# A nanobody against a Sphingopyxis TonB C-terminal domain-containing protein

The target, a TonB C-terminal domain-containing protein from an unclassified Sphingopyxis: MKSGAILMAGMLALMATPGAAQSLAQAPVPKGIPNTWIDIMGAPQEMQDRLIGQRRDIRFTLAVGATGRPTGCTHNGSDALGRDVGALTCEQAMRRARFTPAADAAGNPVAGQWSGRAVWCYGDSCLHR

The starting nanobody: QVQLQESGGGLVQAGGSLRLSCAASAASISGYVMGWYRQAPGKERAAAAAAATPDNTWAADSVKGRFTISRDNAKNTVYLQMNSLKPEDTAVYYCAAGYRNYIPFAYWGQGTQVTVSS

Modelled complex:
Amino acid sequence: MKSGAILMAGMLALMATPGAAQSLAQAPVPKGIPNTWIDIMGAPQEMQDRLIGQRRDIRFTLAVGATGRPTGCTHNGSDALGRDVGALTCEQAMRRARFTPAADAAGNPVAGQWSGRAVWCYGDSCLHR
Amino acid sequence: QVQLQESGGGLVQAGGSLRLSCAASAASISGYVMGWYRQAPGKERAAAAAAATPDNTWAADSVKGRFTISRDNAKNTVYLQMNSLKPEDTAVYYCAAGYRNYIPFAYWGQGTQVTVSS
Repeated sequence: MKSGAILMAGMLALMATPGAAQSLAQAPVPKGIPNTWIDIMGAPQEMQDRLIGQRRDIRFTLAVGATGRPTGCTHNGSDALGRDVGALTCEQAMRRARFTPAADAAGNPVAGQWSGRAVWCYGDSCLHR
Repeated sequence: QVQLQESGGGLVQAGGSLRLSCAASAASISGYVMGWYRQAPGKERAAAAAAATPDNTWAADSVKGRFTISRDNAKNTVYLQMNSLKPEDTAVYYCAAGYRNYIPFAYWGQGTQVTVSS
């Protein structure tokens, strides 16, 4: 659900108002199960130790090429721990994420964007609410 | 929060089969994406299989066609059927549970050893 909304907003140039129908792009769709892209328990032990009693909710955005492979990644980690786990999020997602690429209205594959959420936590800090 | 306990590991000859079980307690697995990870000696921990629903499953290329994840929500249990086992499948296997909106998995079992002899 998150992926489709971002791409639809980013693919339309709404400032142009010609009479022709605007084409809609299909958002990139993850292949497989995204939970497999990032592994907290596979992070360096020093990072795991820093996460004890901590939680960082990292929002990240992948640029997804027409081949369905990620070509870039940004994240919102802002403090020292958040930037470090944000960088790990991007490093691992760039390696492992795969997509059915975005498509234009004719069905041709095109570049797009997909956004996700990586919650870095350990034990009880994984509870929210 | 969900608690996970693996069982079914052991020693098996190459070409053989094993079925791992992951019993969940304290919460229903129906609300989670479930997965199996493995870590062989000297190797990076890696996902082997995952299931978001009984019909939406994934397996890593290295085990595709040989390993099948399944889930039985009524028994609150997840399985990994491992066929055509190879010595390189020797590893500690971990059951994992995660939220559908979150990457990565949040809850982990203690692991069960699988050893495949040649």

The site combines a helix and its flanking loops, target G32 to M41, with a strand at target R117 to V119. The binder's CDR3 reaches both, pairing backbone to backbone with the strand. Its CDR2 covers target I33, while its framework meets target T36, D39 and M41.

Numbering is sequential along each chain, and residues belong to the binder unless marked as the target's. None of these binders has been made or tested, so structures and binding effects alike are predictions. Each variant is built on the baseline, the best design so far, and compared with it.

1. Y102->S/I103->Q changes the middle of CDR3. Y102 lies against target R117, V119 and H128 and hydrogen-bonds to target N35, R117 and H128; I103 pairs with the strand and rests on target P34, N35 and I38. With these swaps, the binder is predicted to grip far more loosely than the starting design. S102 keeps only the backbone bond to target N35, and Q103 loses its pairing with target R117. Lost packing and a polar amide in a greasy spot could both contribute.

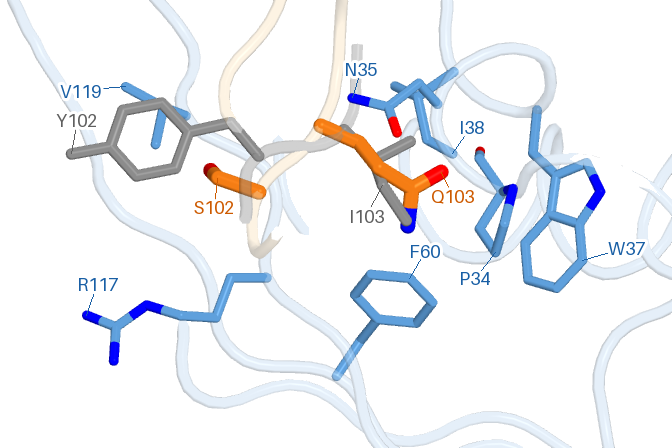
Y102->S/I103->Q near target P34, N35, I38, R117 and V119, with old side chains gray, new ones orange and target residues blue. The close-ups each come from a single predicted structure, whose polar contacts are dashed; the description keeps to bonds found in a majority of the models.

2. A106->L enlarges a CDR3 residue that only grazes target C126. Next to the baseline, this variant is predicted to bind better. The leucine lightly touches target I40, V119, C121 and C126, probably covering hydrophobic surface that a methyl group cannot reach. L106 joins the baseline.

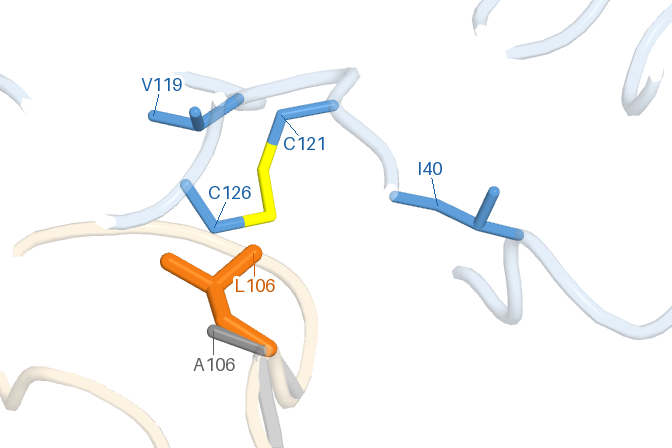
A106->L beside target I40, V119, C121 and C126.

3. A52->Y/I103->P alters a CDR2 alanine that brushes target I33, and the isoleucine, which in this baseline also contacts target W37 and F60. The model suggests that the pair greatly diminishes binding. Y52 settles against target I33, but P103 loses the backbone bond to target R117. Proline has no amide hydrogen to offer a neighboring strand, a plausible cause, though the tyrosine may share the blame.

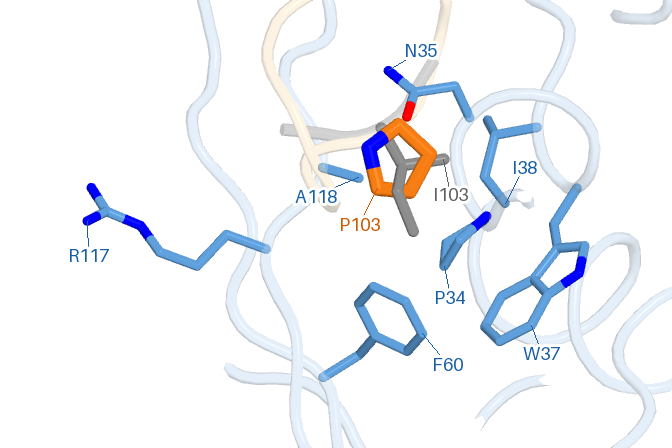
I103->P among target P34, N35, W37, I38, F60 and R117.

4. F105->Q replaces the CDR3 ring lying on target N35 and T36. The swap is computed to be strongly unfavorable for binding. The binder can no longer be placed reliably, so the glutamine's contacts are unknown. The phenyl ring may be what seats the loop against the helix.

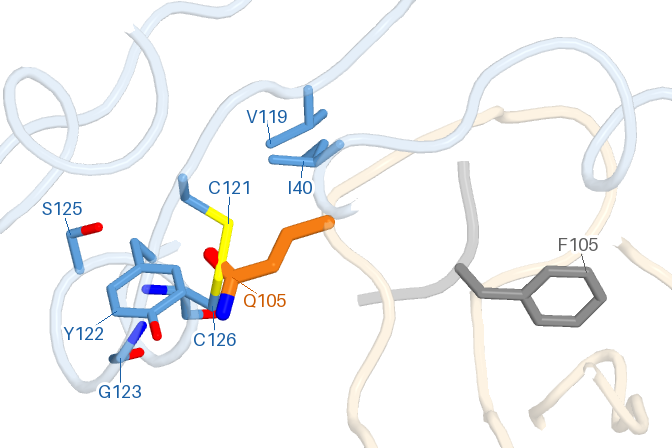
F105->Q, superimposed on the baseline pose, near target I40, V119, C121 and C126.

5. N56->G/I103->L removes a CDR2 side chain that skims target I33 and reshapes the one contacting target P34, N35, W37, I38 and F60. Were the binder to take on both, a large loss of binding would be expected. G56 has no stable contact, while L103 keeps the strand pairing and most of the packing. A47 and A50 lose target T36 and I33, respectively, hinting that a flexible glycine unsettles the CDR2 side.

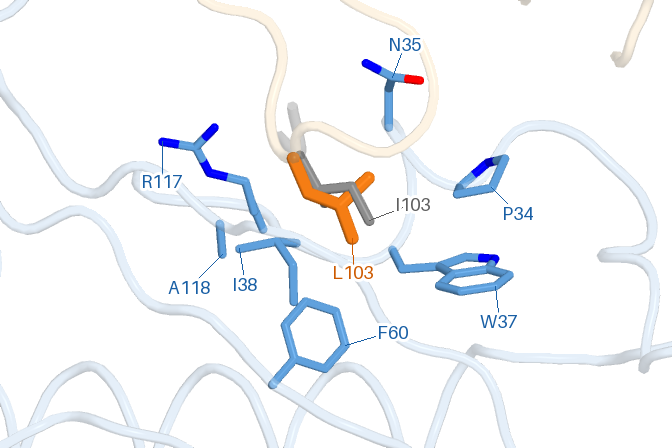
I103->L with target P34, N35, W37, I38, F60 and A118.

6. N101->G strips a CDR3 side chain in glancing contact with target R117. Predicted engagement of the target is comparable to the baseline's. Glycine keeps that faint contact, although Y37 slips off target D39. The asparagine seems to contribute little, and the baseline stands.

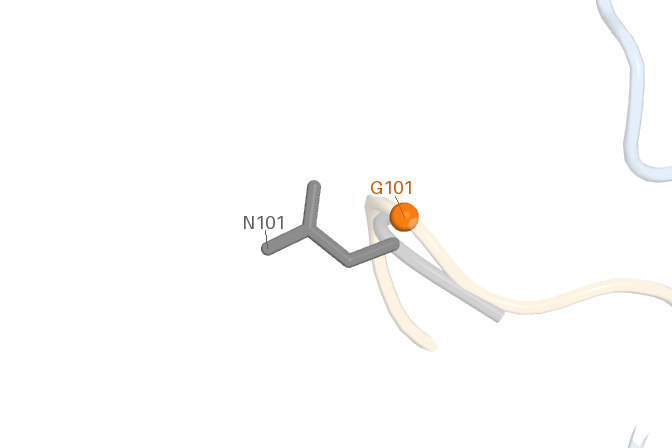
N101->G, with no target residue near enough to draw.

7. Y99->E/F105->Y puts an acid where the CDR3 backbone bonds to target N35, and adds a hydroxyl to the ring on target N35 and T36. Once both are made, the modelled grip is far looser. No dependable binding arrangement emerges. Burying the hydroxyl may be costly, as may trading the Y99 ring for a charge, but the effects cannot be separated.

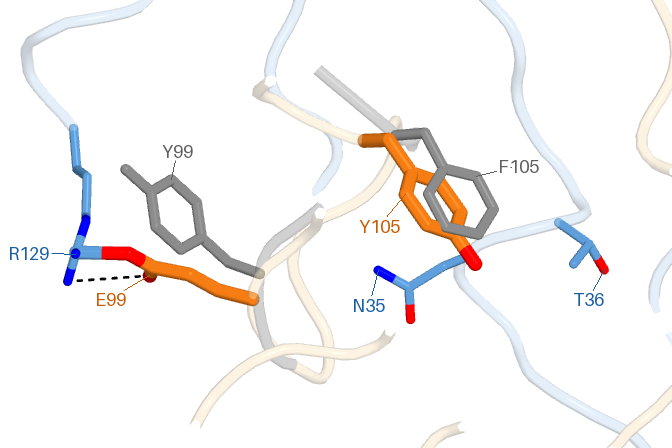
Y99->E/F105->Y near target N35, T36 and R129.

8. A50->I adds bulk to a CDR2 residue sitting against target I33. Compared with the baseline, the variant is predicted to bind far worse. Its position on the target becomes uncertain. Alanine probably fills the available space already, leaving no room for a branched side chain.

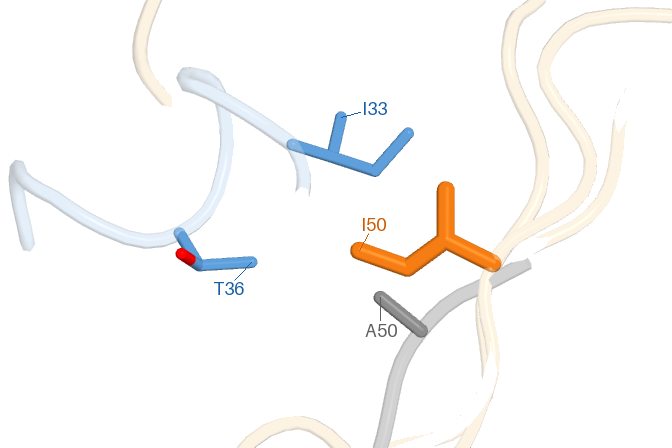
A50->I beside target I33 and T36.

9. A50->Y/F105->T installs a ring at the contact with target I33 and removes the one on target N35 and T36. By the model's account, binding likely falls sharply. There is no trustworthy complex to inspect. Each position has already suffered from a single swap, so crowding at 50 and lost packing at 105 are both plausible.

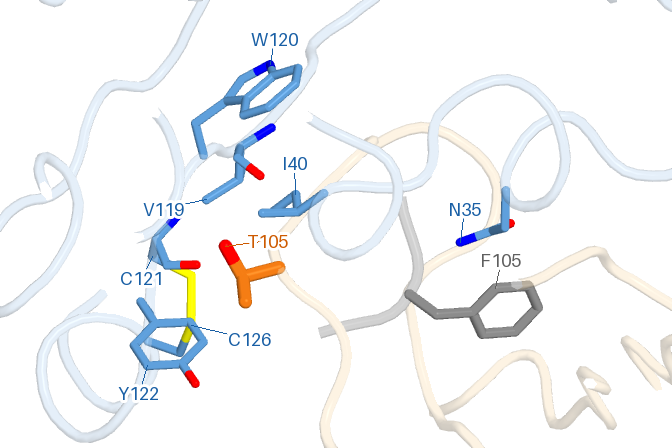
F105->T, superimposed on the baseline pose, near target N35, I40, V119 and C121.

10. Y99->N/F105->R makes polar residues of two aromatics that meet target N35, the first through a backbone bond and the second by packing. The combination is predicted to be highly unfavorable. Again the binder finds no convincing placement. A flexible, charged arginine is presumably a poor substitute for phenylalanine, and the role of Y99 remains unresolved.

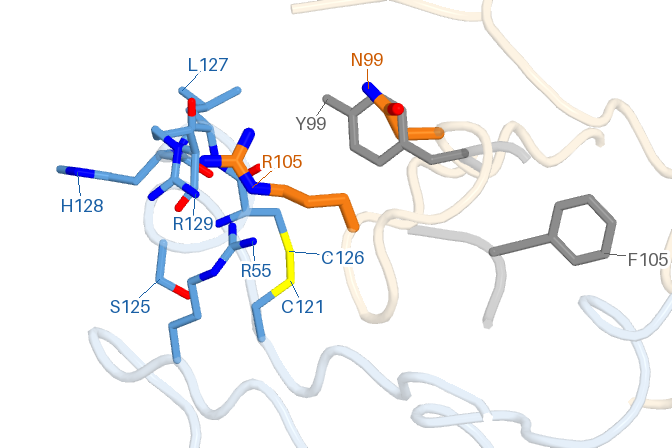
Y99->N/F105->R, superimposed on the baseline pose, near target R55, C121 and S125 to R129.

11. W58->L/Y102->Q replaces the CDR2 indole spanning target G32, I33 and T36, and the tyrosine lying on target R117 and V119. Taking on both would be expected to weaken binding. Q102 preserves the tyrosine's packing partners and hydrogen bonds, whereas L58 only just reaches target I33 and T36. That points toward the missing indole surface, although neither swap is isolated.

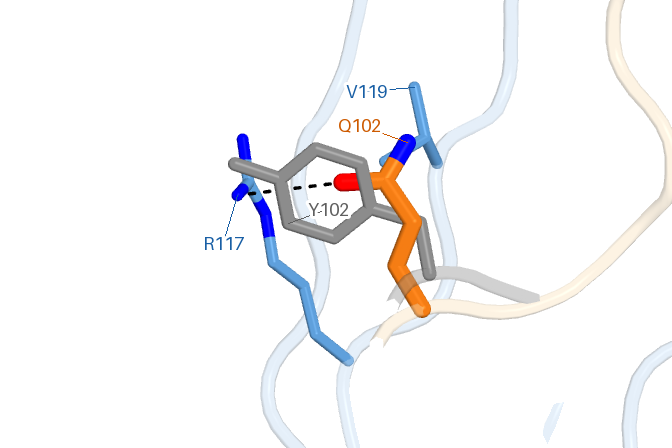
Y102->Q against target R117 and V119.

12. A52->Y/I103->V enlarges the alanine near target I33 and shortens the isoleucine lodged among target P34, N35, W37, I38 and F60. Computed engagement is greatly reduced. Y52 leans on target I33, and V103 keeps the strand pairing while trading target W37 for target A118. These contacts hardly explain so large a drop, though Y52 is suspect, having now appeared in two poor variants.

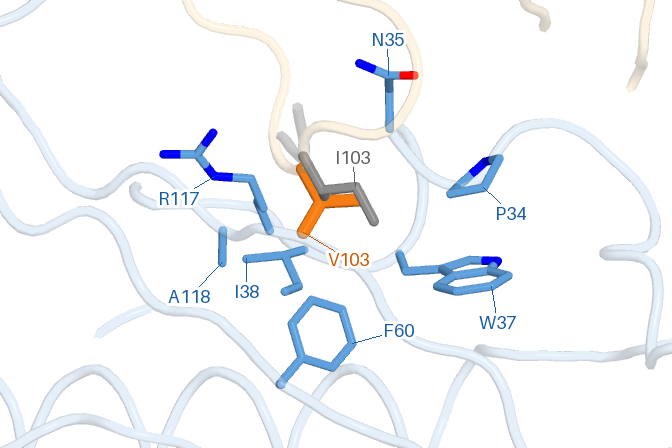
I103->V among target P34, W37, I38, F60 and A118.

13. I103->L, now alone, moves the branch point of the side chain in that same hydrophobic patch. With this swap, the binder is predicted to hold the target more tightly. Leucine retains the strand pairing and target P34, W37 and I38, but gives up target N35 and F60, and Y37 leaves target D39. The contacts do not explain the gain. The result does implicate N56->G in the loss in variant 5. L103 is carried forward alongside L106.

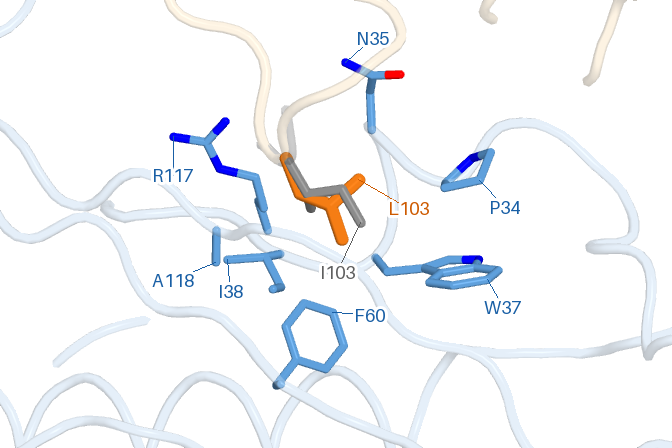
I103->L among target P34, N35, W37, I38 and F60.

14. N101->D/Y102->P changes the asparagine grazing target R117, and the tyrosine that covers target R117 and V119 and hydrogen-bonds to target N35 and R117. Against the baseline, predicted binding is better. D101 forms a salt bridge with target R117, and P102 keeps the packing without the hydrogen bonds. Nearby, P104 gains target V119, and L103 shifts from target W37 and I38 to target N35. Charge pairing and a stiffer loop could each help, and both swaps enter the baseline.

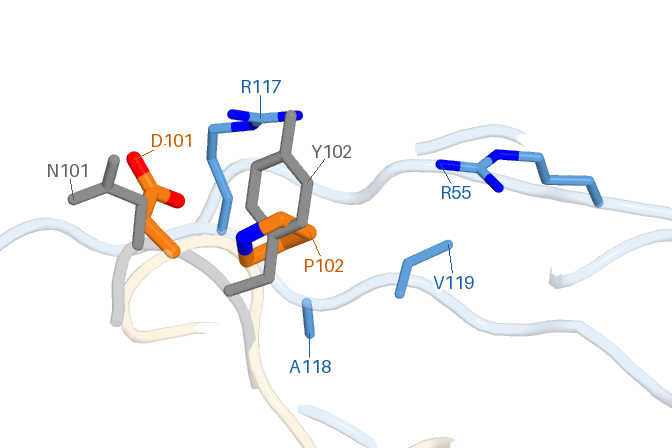
N101->D/Y102->P near target R55, R117, A118 and V119.

15. N56->Y places a ring where asparagine skims target I33. The model indicates that binding is likely about unchanged. The tyrosine lies on target G32 and I33 and hydrogen-bonds to the backbone of target G32, while W108 picks up target M41. The added contacts bring no evident benefit, so the baseline keeps N56.

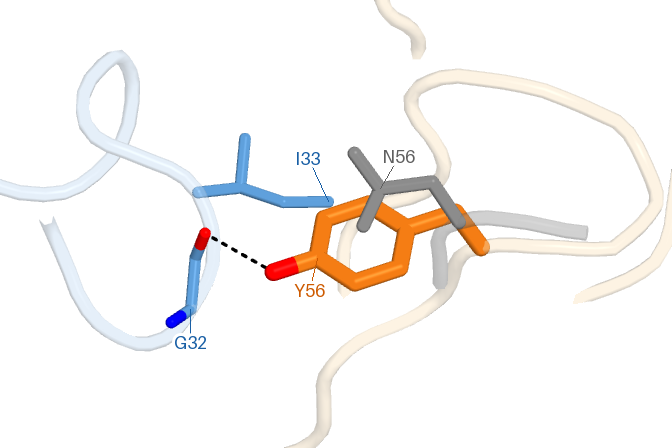
N56->Y beside target G32 and I33.

16. A50->L lengthens the side chain abutting target I33. The swap is modelled as very unfavorable for binding. Leucine still meets target I33, but W58 loses target G32 and I33, and A47 loses target T36. The extra bulk seems to wedge the surfaces apart, consistent with the isoleucine and tyrosine variants here.

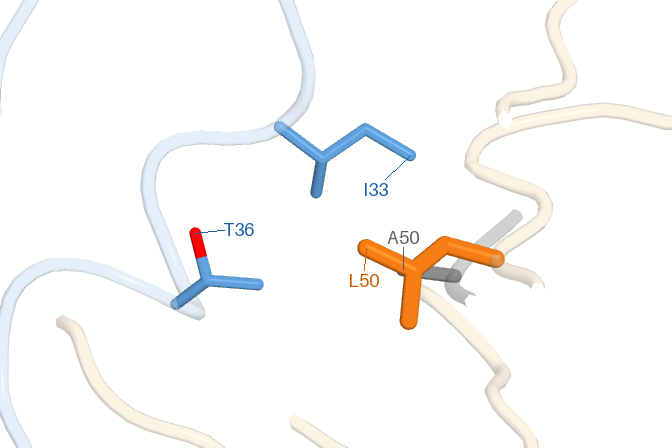
A50->L beside target I33 and T36.

The best design carries N101->D/Y102->P/I103->L/A106->L. It has a confidently modelled interface and is predicted to bind far better than the starting nanobody.

Its sequence: QVQLQESGGGLVQAGGSLRLSCAASAASISGYVMGWYRQAPGKERAAAAAAATPDNTWAADSVKGRFTISRDNAKNTVYLQMNSLKPEDTAVYYCAAGYRDPLPFLYWGQGTQVTVSS

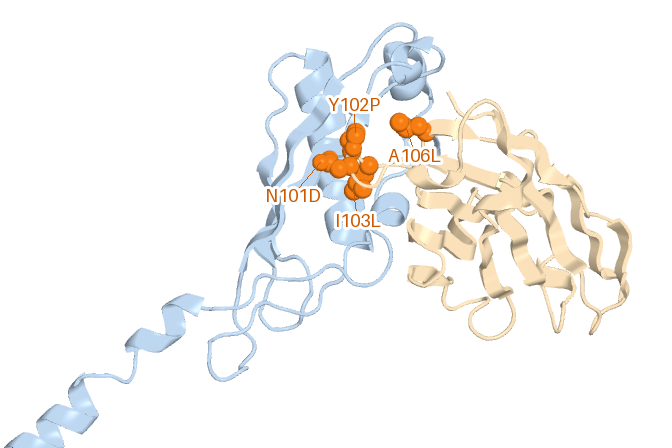
The final complex, with the target pale blue, the binder pale orange and side chains that differ from the start as orange spheres.

The predictions favor a CDR3 that pairs with the backbone of target R117 and V119 and surrounds that pairing with hydrophobic side chains. Leucine is preferred at 103, against target P34 and N35, and at 106, against target V119. Phenylalanine is best retained at 105, on target N35. An aspartate at 101 facing target R117 and a proline at 102 are favored as a pair.

Around target I33, the predictions favor a small alanine at 50 beside the broad ring of W58. They argue most clearly against bulk at 50 and against replacing F105. On the weaker evidence of paired swaps, they also disfavor glycine at 56, tyrosine at 52, leucine at 58, serine at 102, and glutamine, proline or valine at 103.